A phenylalanine in a surface loop marks this site on bacterial methylmalonyl-CoA mutase, the target, with a proline and several charged side chains around it. The binder is a helical miniprotein of 93 residues. Every structure here is a model, and every statement about binding comes from a predicted score, not a measurement.

Target sequence: MTVRKGRVLLGKLGEGHKEAQLNLAKNLGEAGFEVIYTELQDPESIVNSALQESVDHIGITTLPGADIMAFEKIIGLLKKQEAGHISVTAGGFLGDEDIPRIRQMGVMAFFPRGTSFEAIVEWSLENIKAK

Starting binder: SKKAENLAQQAKDEVDDFETLFKRGIKILKAIVNGTASPEEIRKRIKKLLKDIKIFFKDLEKHPEEVLKFILETVNIGDIIELAKLLIKILNN

Predicted complex (target, then binder):
Amino acid sequence: MTVRKGRVLLGKLGEGHKEAQLNLAKNLGEAGFEVIYTELQDPESIVNSALQESVDHIGITTLPGADIMAFEKIIGLLKKQEAGHISVTAGGFLGDEDIPRIRQMGVMAFFPRGTSFEAIVEWSLENIKAK
Amino acid sequence: SKKAENLAQQAKDEVDDFETLFKRGIKILKAIVNGTASPEEIRKRIKKLLKDIKIFFKDLEKHPEEVLKFILETVNIGDIIELAKLLIKILNN
């Protein structure tokens, strides 16, 4: 019997572009995850995409200029929609003082710069569950 | 190899962040010259950019030496330092 790994929405906050998200999506896909990507950055659109696609997890790449209050809004909207089972992680460009702040808002984990794709996939296999 | 891919991605990420930060600085200077933003808005943008430049430099120190060498050979760190100095001077006036 084969257990489905899960469905992940990948998004970003901030300015710029990251080929790393495409490589992460490839690595997650190779591990058995279904990956959806969104270019929209407003919290309402991110949550709506997550609900429409029935994802198990939202992974956010932080880029320069990211407004961390977006995490509080995303998590709050998930709770209001009775979708608090959808976990949220972040990784990338973020000041050290902001990491504990987003964790307090409910972000489950933060992957600093330099975290390997293998480490993120390993975390995902252990922590992202279908349904 | 996966190790080589991860190192290349680390370098690429830093180069992309440098370009983003530098372009933001140029946009602020253009807004000043063209008068398209209030002094209060300009000061907010400068403070935020200087914070992000500090994050960039702090993260730069965390890379393996070979990655750091490639980054420093690829981007002109002097340019972003001079940009930061100019922005600080603007805040003080």

The binder's first helix runs past target Glu19, Lys18, Arg113 and Pro64. Its second lies against that phenylalanine, Phe93, and reaches the target's acidic Asp96, Glu97 and Asp98. Each round mutates the best design so far and is compared with it.

## Round 1: positions 21 and 52

What does Leu21Trp + Asp52Gln do? It is predicted to impair binding severely. Leu21, in the first helix, only grazes target Pro64. Asp52, in the second, hydrogen-bonds to the backbone of target Gly65 and rests on Phe93. Larger side chains may crowd these loops, but the variant has no reliable pose in which to check.

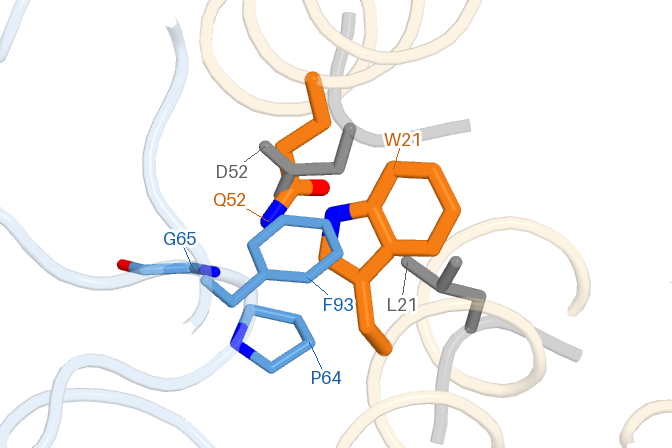
Leu21Trp + Asp52Gln laid onto the earlier pose near target Pro64, Gly65 and Phe93, with old side chains gray, new ones orange and target residues blue. Only one of the repeated predictions is pictured each time, with dashes for its possible hydrogen bonds; the description keeps to bonds found in a majority of the models.

## Round 2: positions 12 and 51

How does Lys12Arg + Lys51Leu fare? Computed binding holds about level. Arg12 adds a salt bridge to the existing contact with target Glu19, while uncharged Leu51 gives up the bridges to target Glu97 and Asp98. Gain and loss may cancel, and the starting design stays.

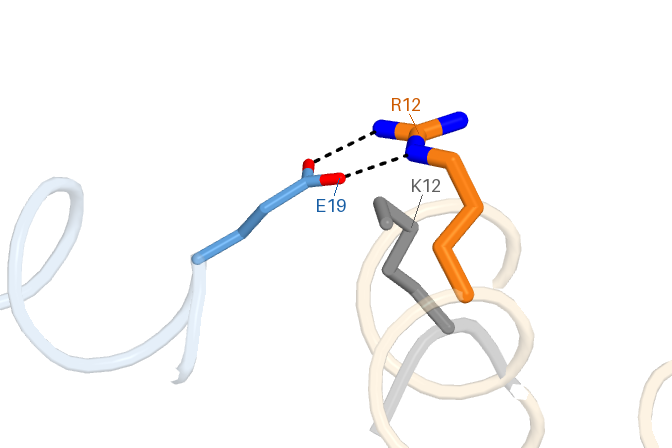
Lys12Arg beside target Glu19.

## Round 3: positions 59 and 62

Where does Asp59Ser + Lys62Ile rank? Far lower. On the second helix, Ser59 hydrogen-bonds to target Arg113, which Asp59 hardly reached, but Ile62 loses the lysine's salt bridge to target Asp96. That loss could contribute, as could contacts shed by the first helix.

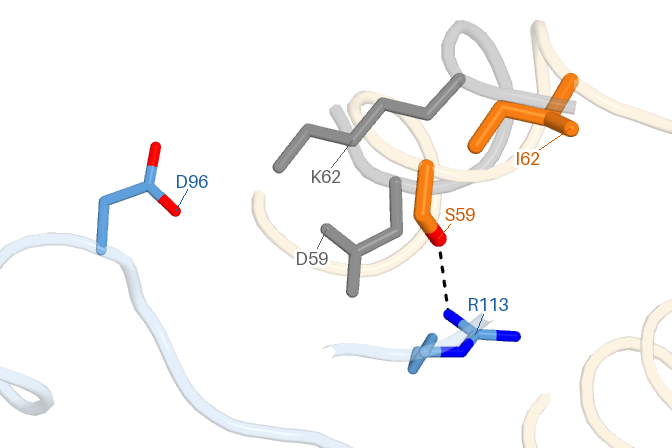
Asp59Ser + Lys62Ile with target Asp96 and Arg113.

## Round 4: positions 13 and 17

What follows from Asp13Glu + Asp17Pro? Computed binding goes down sharply. Position 13 makes only faint contact either way. Pro17 still lies against target Pro64 and Phe93, but loses the aspartate's salt bridges to target Lys18 and Arg113. Lacking a backbone NH, proline may also disturb the first helix.

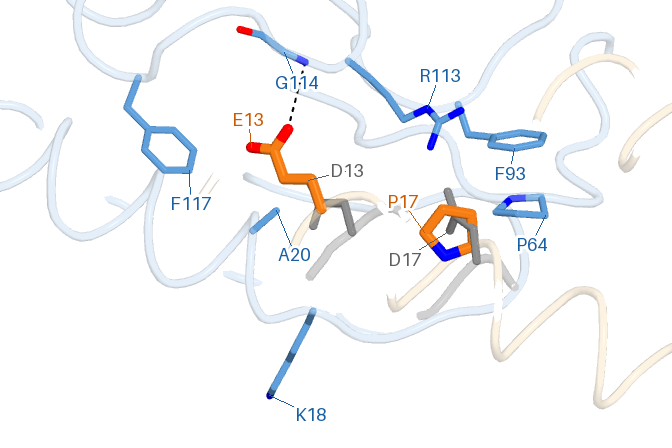
Asp13Glu + Asp17Pro near target Lys18, Pro64, Phe93 and Arg113.

## Round 5: positions 2 and 12

How does Lys2Gly + Lys12Gln compare? It is inferior by the score. At the start of the first helix, Lys2 hydrogen-bonds to target Asn27 and touches Glu118, and glycine has no side chain to do either. Gln12 stays against target Glu19, but without a complementary charge. Either mutation could be responsible.

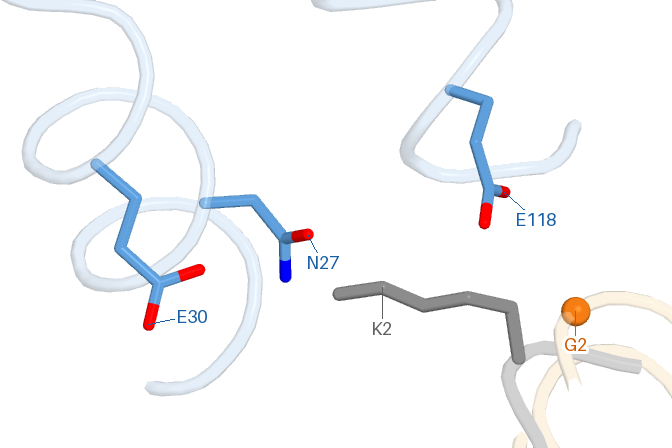
Lys2Gly near target Asn27, Glu30 and Glu118.

## Round 6: positions 10 and 24

What happens with Gln10Asn + Arg24Met? The pair is predicted to improve binding, and both mutations carry forward. The shorter Asn10 draws back from target Gly114. Met24 keeps the arginine's contact with target Glu15 and adds Pro64, whose nonpolar ring suits a flexible, greasy side chain.

Binder Leu21 and Phe56 also settle onto target Pro64 and Phe93, respectively. Closer nonpolar packing is a plausible explanation, though neither mutation is tested alone.

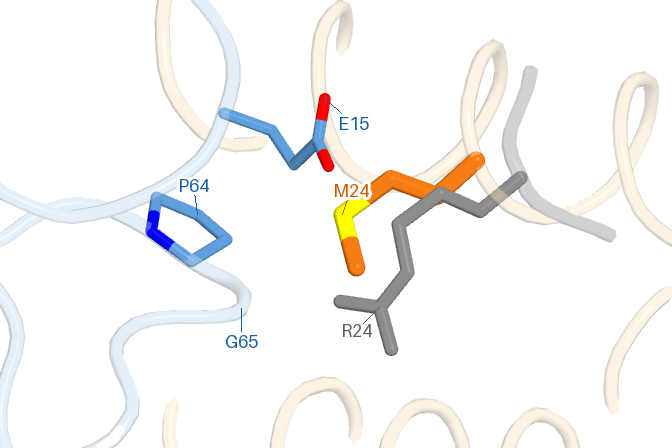
Arg24Met beside target Glu15, Pro64 and Gly65.

## Round 7: positions 14 and 52

What is the effect of Glu14Asp + Asp52Lys? It is expected to reduce affinity greatly. Glu14 had a salt bridge to target Arg113, which a shorter acid might miss. Lys52 puts a long, positive side chain where aspartate met the backbone of target Gly65. No trustworthy pose emerges, so both explanations are conjecture.

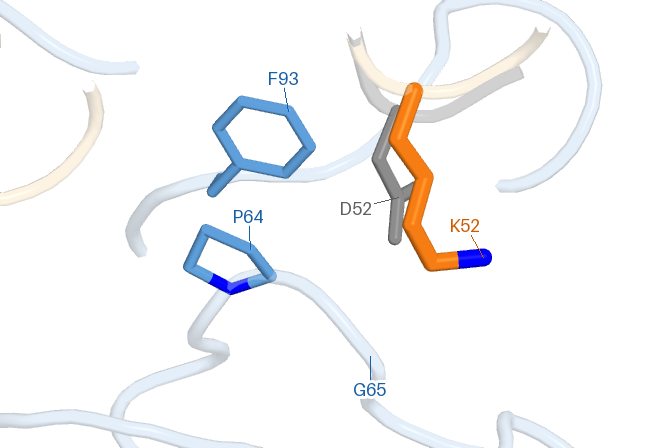
Asp52Lys near target Pro64, Gly65 and Phe93.

## Round 8: positions 14 and 70

How does Glu14Phe + Phe70Lys turn out? Computed binding goes up, making this the best design so far. Phe14 trades the salt bridge with target Arg113 for packing against it, and aromatic rings often pair well with arginine. Position 70, in the third helix, has no lasting target contact before or after.

Meanwhile, binder Asp13 gains salt bridges to target Lys18 and Arg113, and binder Lys12 gains one to target Glu19. These indirect changes may matter as much as the ring.

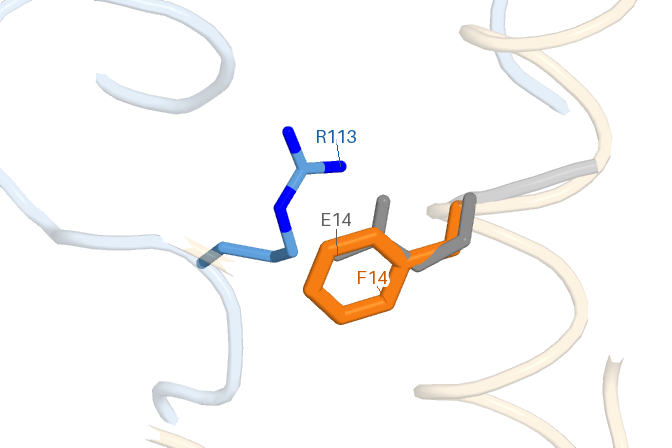
Glu14Phe beside target Arg113.

## Round 9: positions 10 and 17

What comes of Asn10Gln + Asp17Ile? The variant ranks lower. Gln10 regains its contact with target Gly114. Ile17 preserves the packing on target Pro64 and Phe93 but cannot pair with Lys18 or Arg113, and binder Asp13 lets go of target Lys18 too. Packing alone seems insufficient at position 17.

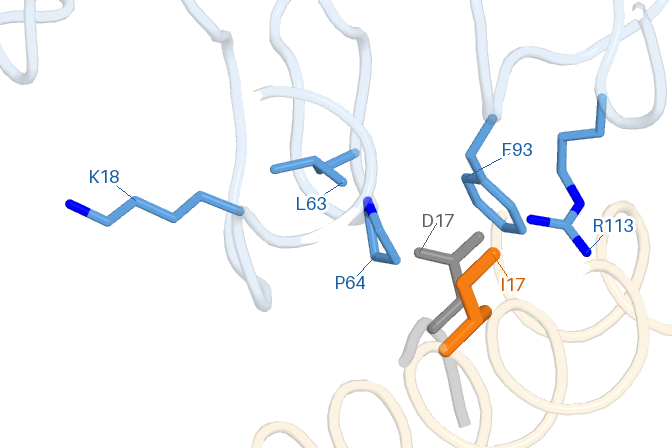
Asp17Ile among target Lys18, Leu63, Pro64, Phe93 and Arg113.

## Round 10: positions 13 and 52

What do the conservative swaps Asp13Glu + Asp52Asn bring? They are predicted to impair binding. Glu13 touches target Ala20 and Arg113 but loses the salt bridges to Lys18 and Arg113, despite keeping its charge. Asn52 stays on target Phe93 without the hydrogen bond to Gly65. Both positions appear sensitive to small chemical differences.

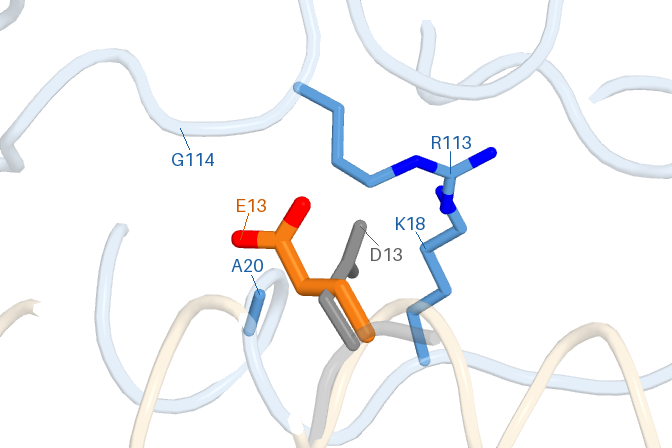
Asp13Glu near target Lys18, Ala20, Arg113 and Gly114.

## Round 11: positions 17 and 52

How does Asp17Val + Asp52Tyr perform? It is far inferior by the score. Tyr52 keeps a hydrogen bond to target Gly65 and packs more widely, reaching Pro64. Val17, however, retains only target Phe93, and the salt bridges from binder positions 13 and 17 all disappear. The extra packing apparently cannot compensate, and the bulky tyrosine may carry its own cost.

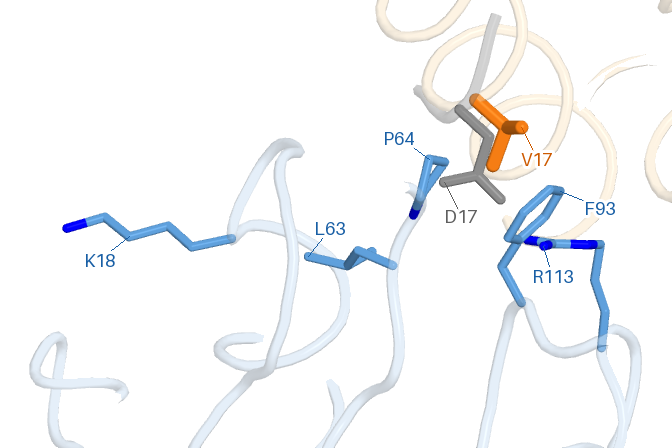
Asp17Val among target Lys18, Leu63, Pro64, Phe93 and Arg113.

## Round 12: positions 14 and 16

Where does Phe14Glu + Asp16Glu land? Computed binding is essentially unchanged, and the pair is not kept. Glu14 restores its salt bridge to target Arg113, while binder Asp13 loses its own bridges. Glu16 behaves like the aspartate, touching target Lys18 and hydrogen-bonding to the backbone of Glu19. One acid may be standing in for another at target Arg113, which cautions against crediting round 8 to Phe14 alone.

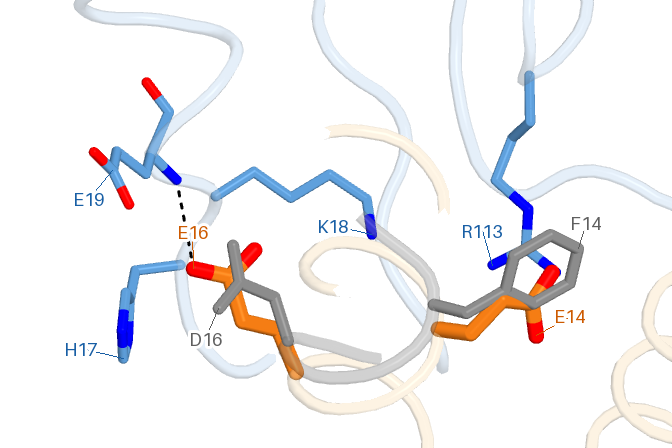
Phe14Glu + Asp16Glu with target His17, Lys18, Glu19 and Arg113.

## Round 13: positions 13 and 56

What about Asp13Glu + Phe56Leu? The combination is expected to reduce affinity. Position 56, in the second helix, only brushes target Phe93 with either side chain. Glu13 keeps a salt bridge to target Arg113 but leaves Lys18, as does binder Asp16. The longer acid seems a poorer fit between the target's positive charges.

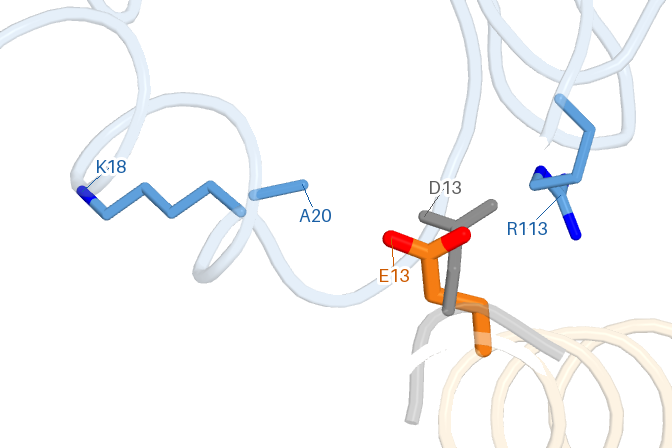
Asp13Glu near target Lys18, Ala20 and Arg113.

## Round 14: positions 16 and 55

What results from Asp16Asn + Ile55Glu? Computed binding goes down. Asn16 shifts from target Lys18 and Glu19 to His17. Ile55 had lain against target Phe93 and Gly95, whereas Glu55 loses the ring and brings negative charge close to target Asp96 and Glu97. Repulsion probably contributes, along with the loss of binder Asp13's salt bridges.

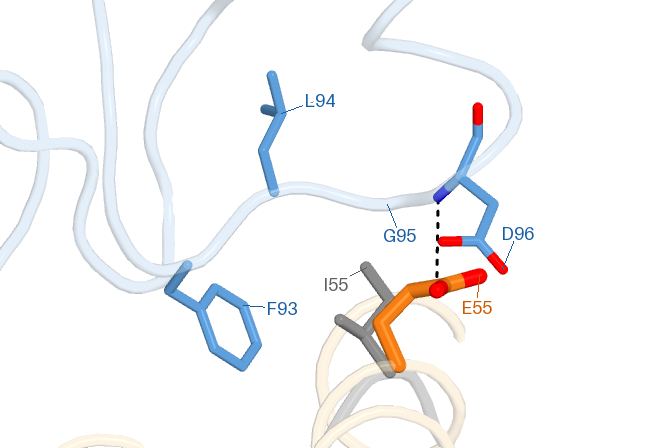
Ile55Glu beside target Phe93, Leu94, Gly95 and Asp96.

## Round 15: positions 13 and 14

How does the target receive Asp13Glu + Phe14Glu? This design ranks lower. Glu14 forms its salt bridge to target Arg113, but Glu13 only skims that residue and Lys18, and binder Asp16 loses its hold on target Lys18 and Glu19. Since Phe14Glu was tolerated in round 12, Asp13Glu is the likelier cause.

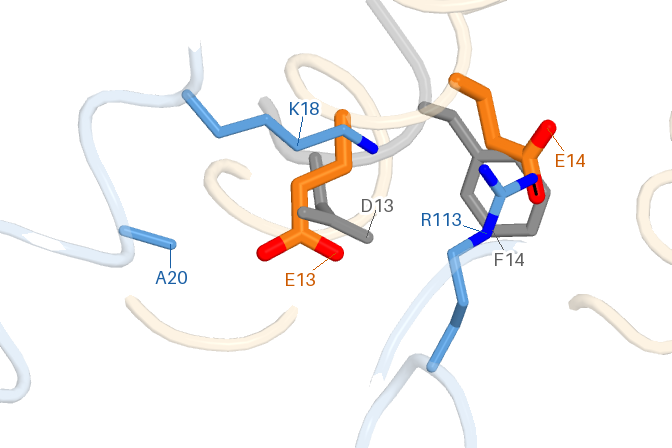
Asp13Glu + Phe14Glu near target Lys18, Ala20 and Arg113.

## Round 16: positions 14 and 21

What does Phe14Ile + Leu21Phe change? The pair is predicted to impair binding. Phe21 reaches target Phe93 as well as Pro64, but Ile14 scarcely meets target Arg113, offering neither a flat ring nor a negative charge. Binder Asp13 also loses its bridge to target Lys18. These losses may outweigh the added packing.

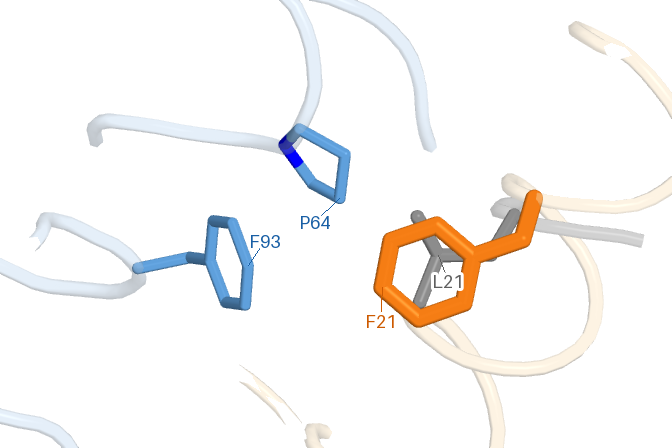
Leu21Phe beside target Pro64 and Phe93.

## Round 17: positions 24 and 59

How does Met24Arg + Asp59Asn measure up? It is inferior by the score. Arg24 makes only glancing contact with target Glu15 and Pro64, where methionine packed. Asn59 removes a like charge near target Asp96, but also the salt bridge that Asp59 makes to target Arg113 in the best design so far. Either loss could explain the drop.

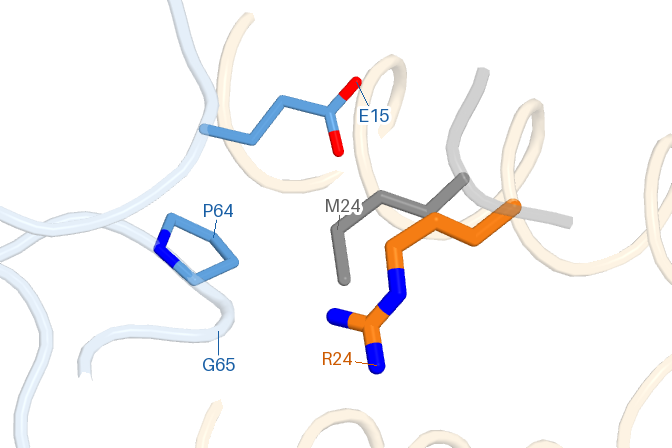
Met24Arg near target Glu15, Pro64 and Gly65.

## What the predictions favor

The best design overall comes from round 8 and carries Gln10Asn + Glu14Phe + Arg24Met + Phe70Lys. It ranks far higher than the start, and its interface is modelled with confidence.

Final binder: SKKAENLAQNAKDFVDDFETLFKMGIKILKAIVNGTASPEEIRKRIKKLLKDIKIFFKDLEKHPEEVLKKILETVNIGDIIELAKLLIKILNN

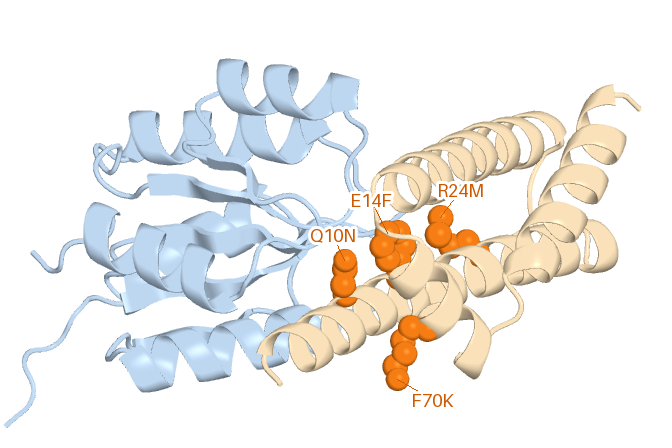
The final complex, with the target pale blue, the binder pale orange and the side chains that differ from the start as orange spheres.

Because mutations came in pairs, preferences at single positions are inferences. The predictions favor short acids at binder positions 13 and 17, both pairing with target Lys18 and Arg113. Position 14 can meet that arginine with phenylalanine or glutamate, and position 16 accepts either acid. Aspartate is favored at position 52, against target Gly65 and Phe93, as every variant replacing it ranks lower.

Around these polar anchors, the models favor medium-sized nonpolar side chains: Leu21 and Met24 on target Pro64, and Ile55 on target Phe93. At the edges, binder Lys2, Lys12, Lys51 and Lys62 complement the target's acids, although Lys51 may be dispensable.

The changes to avoid are lengthening Asp13, stripping the charge from Asp17, replacing Asp52, and putting an acid at position 55 beside target Asp96 and Glu97. Added aromatic bulk at position 21 or 52 brings no predicted gain in the pairs tried, even when it touches more of the target.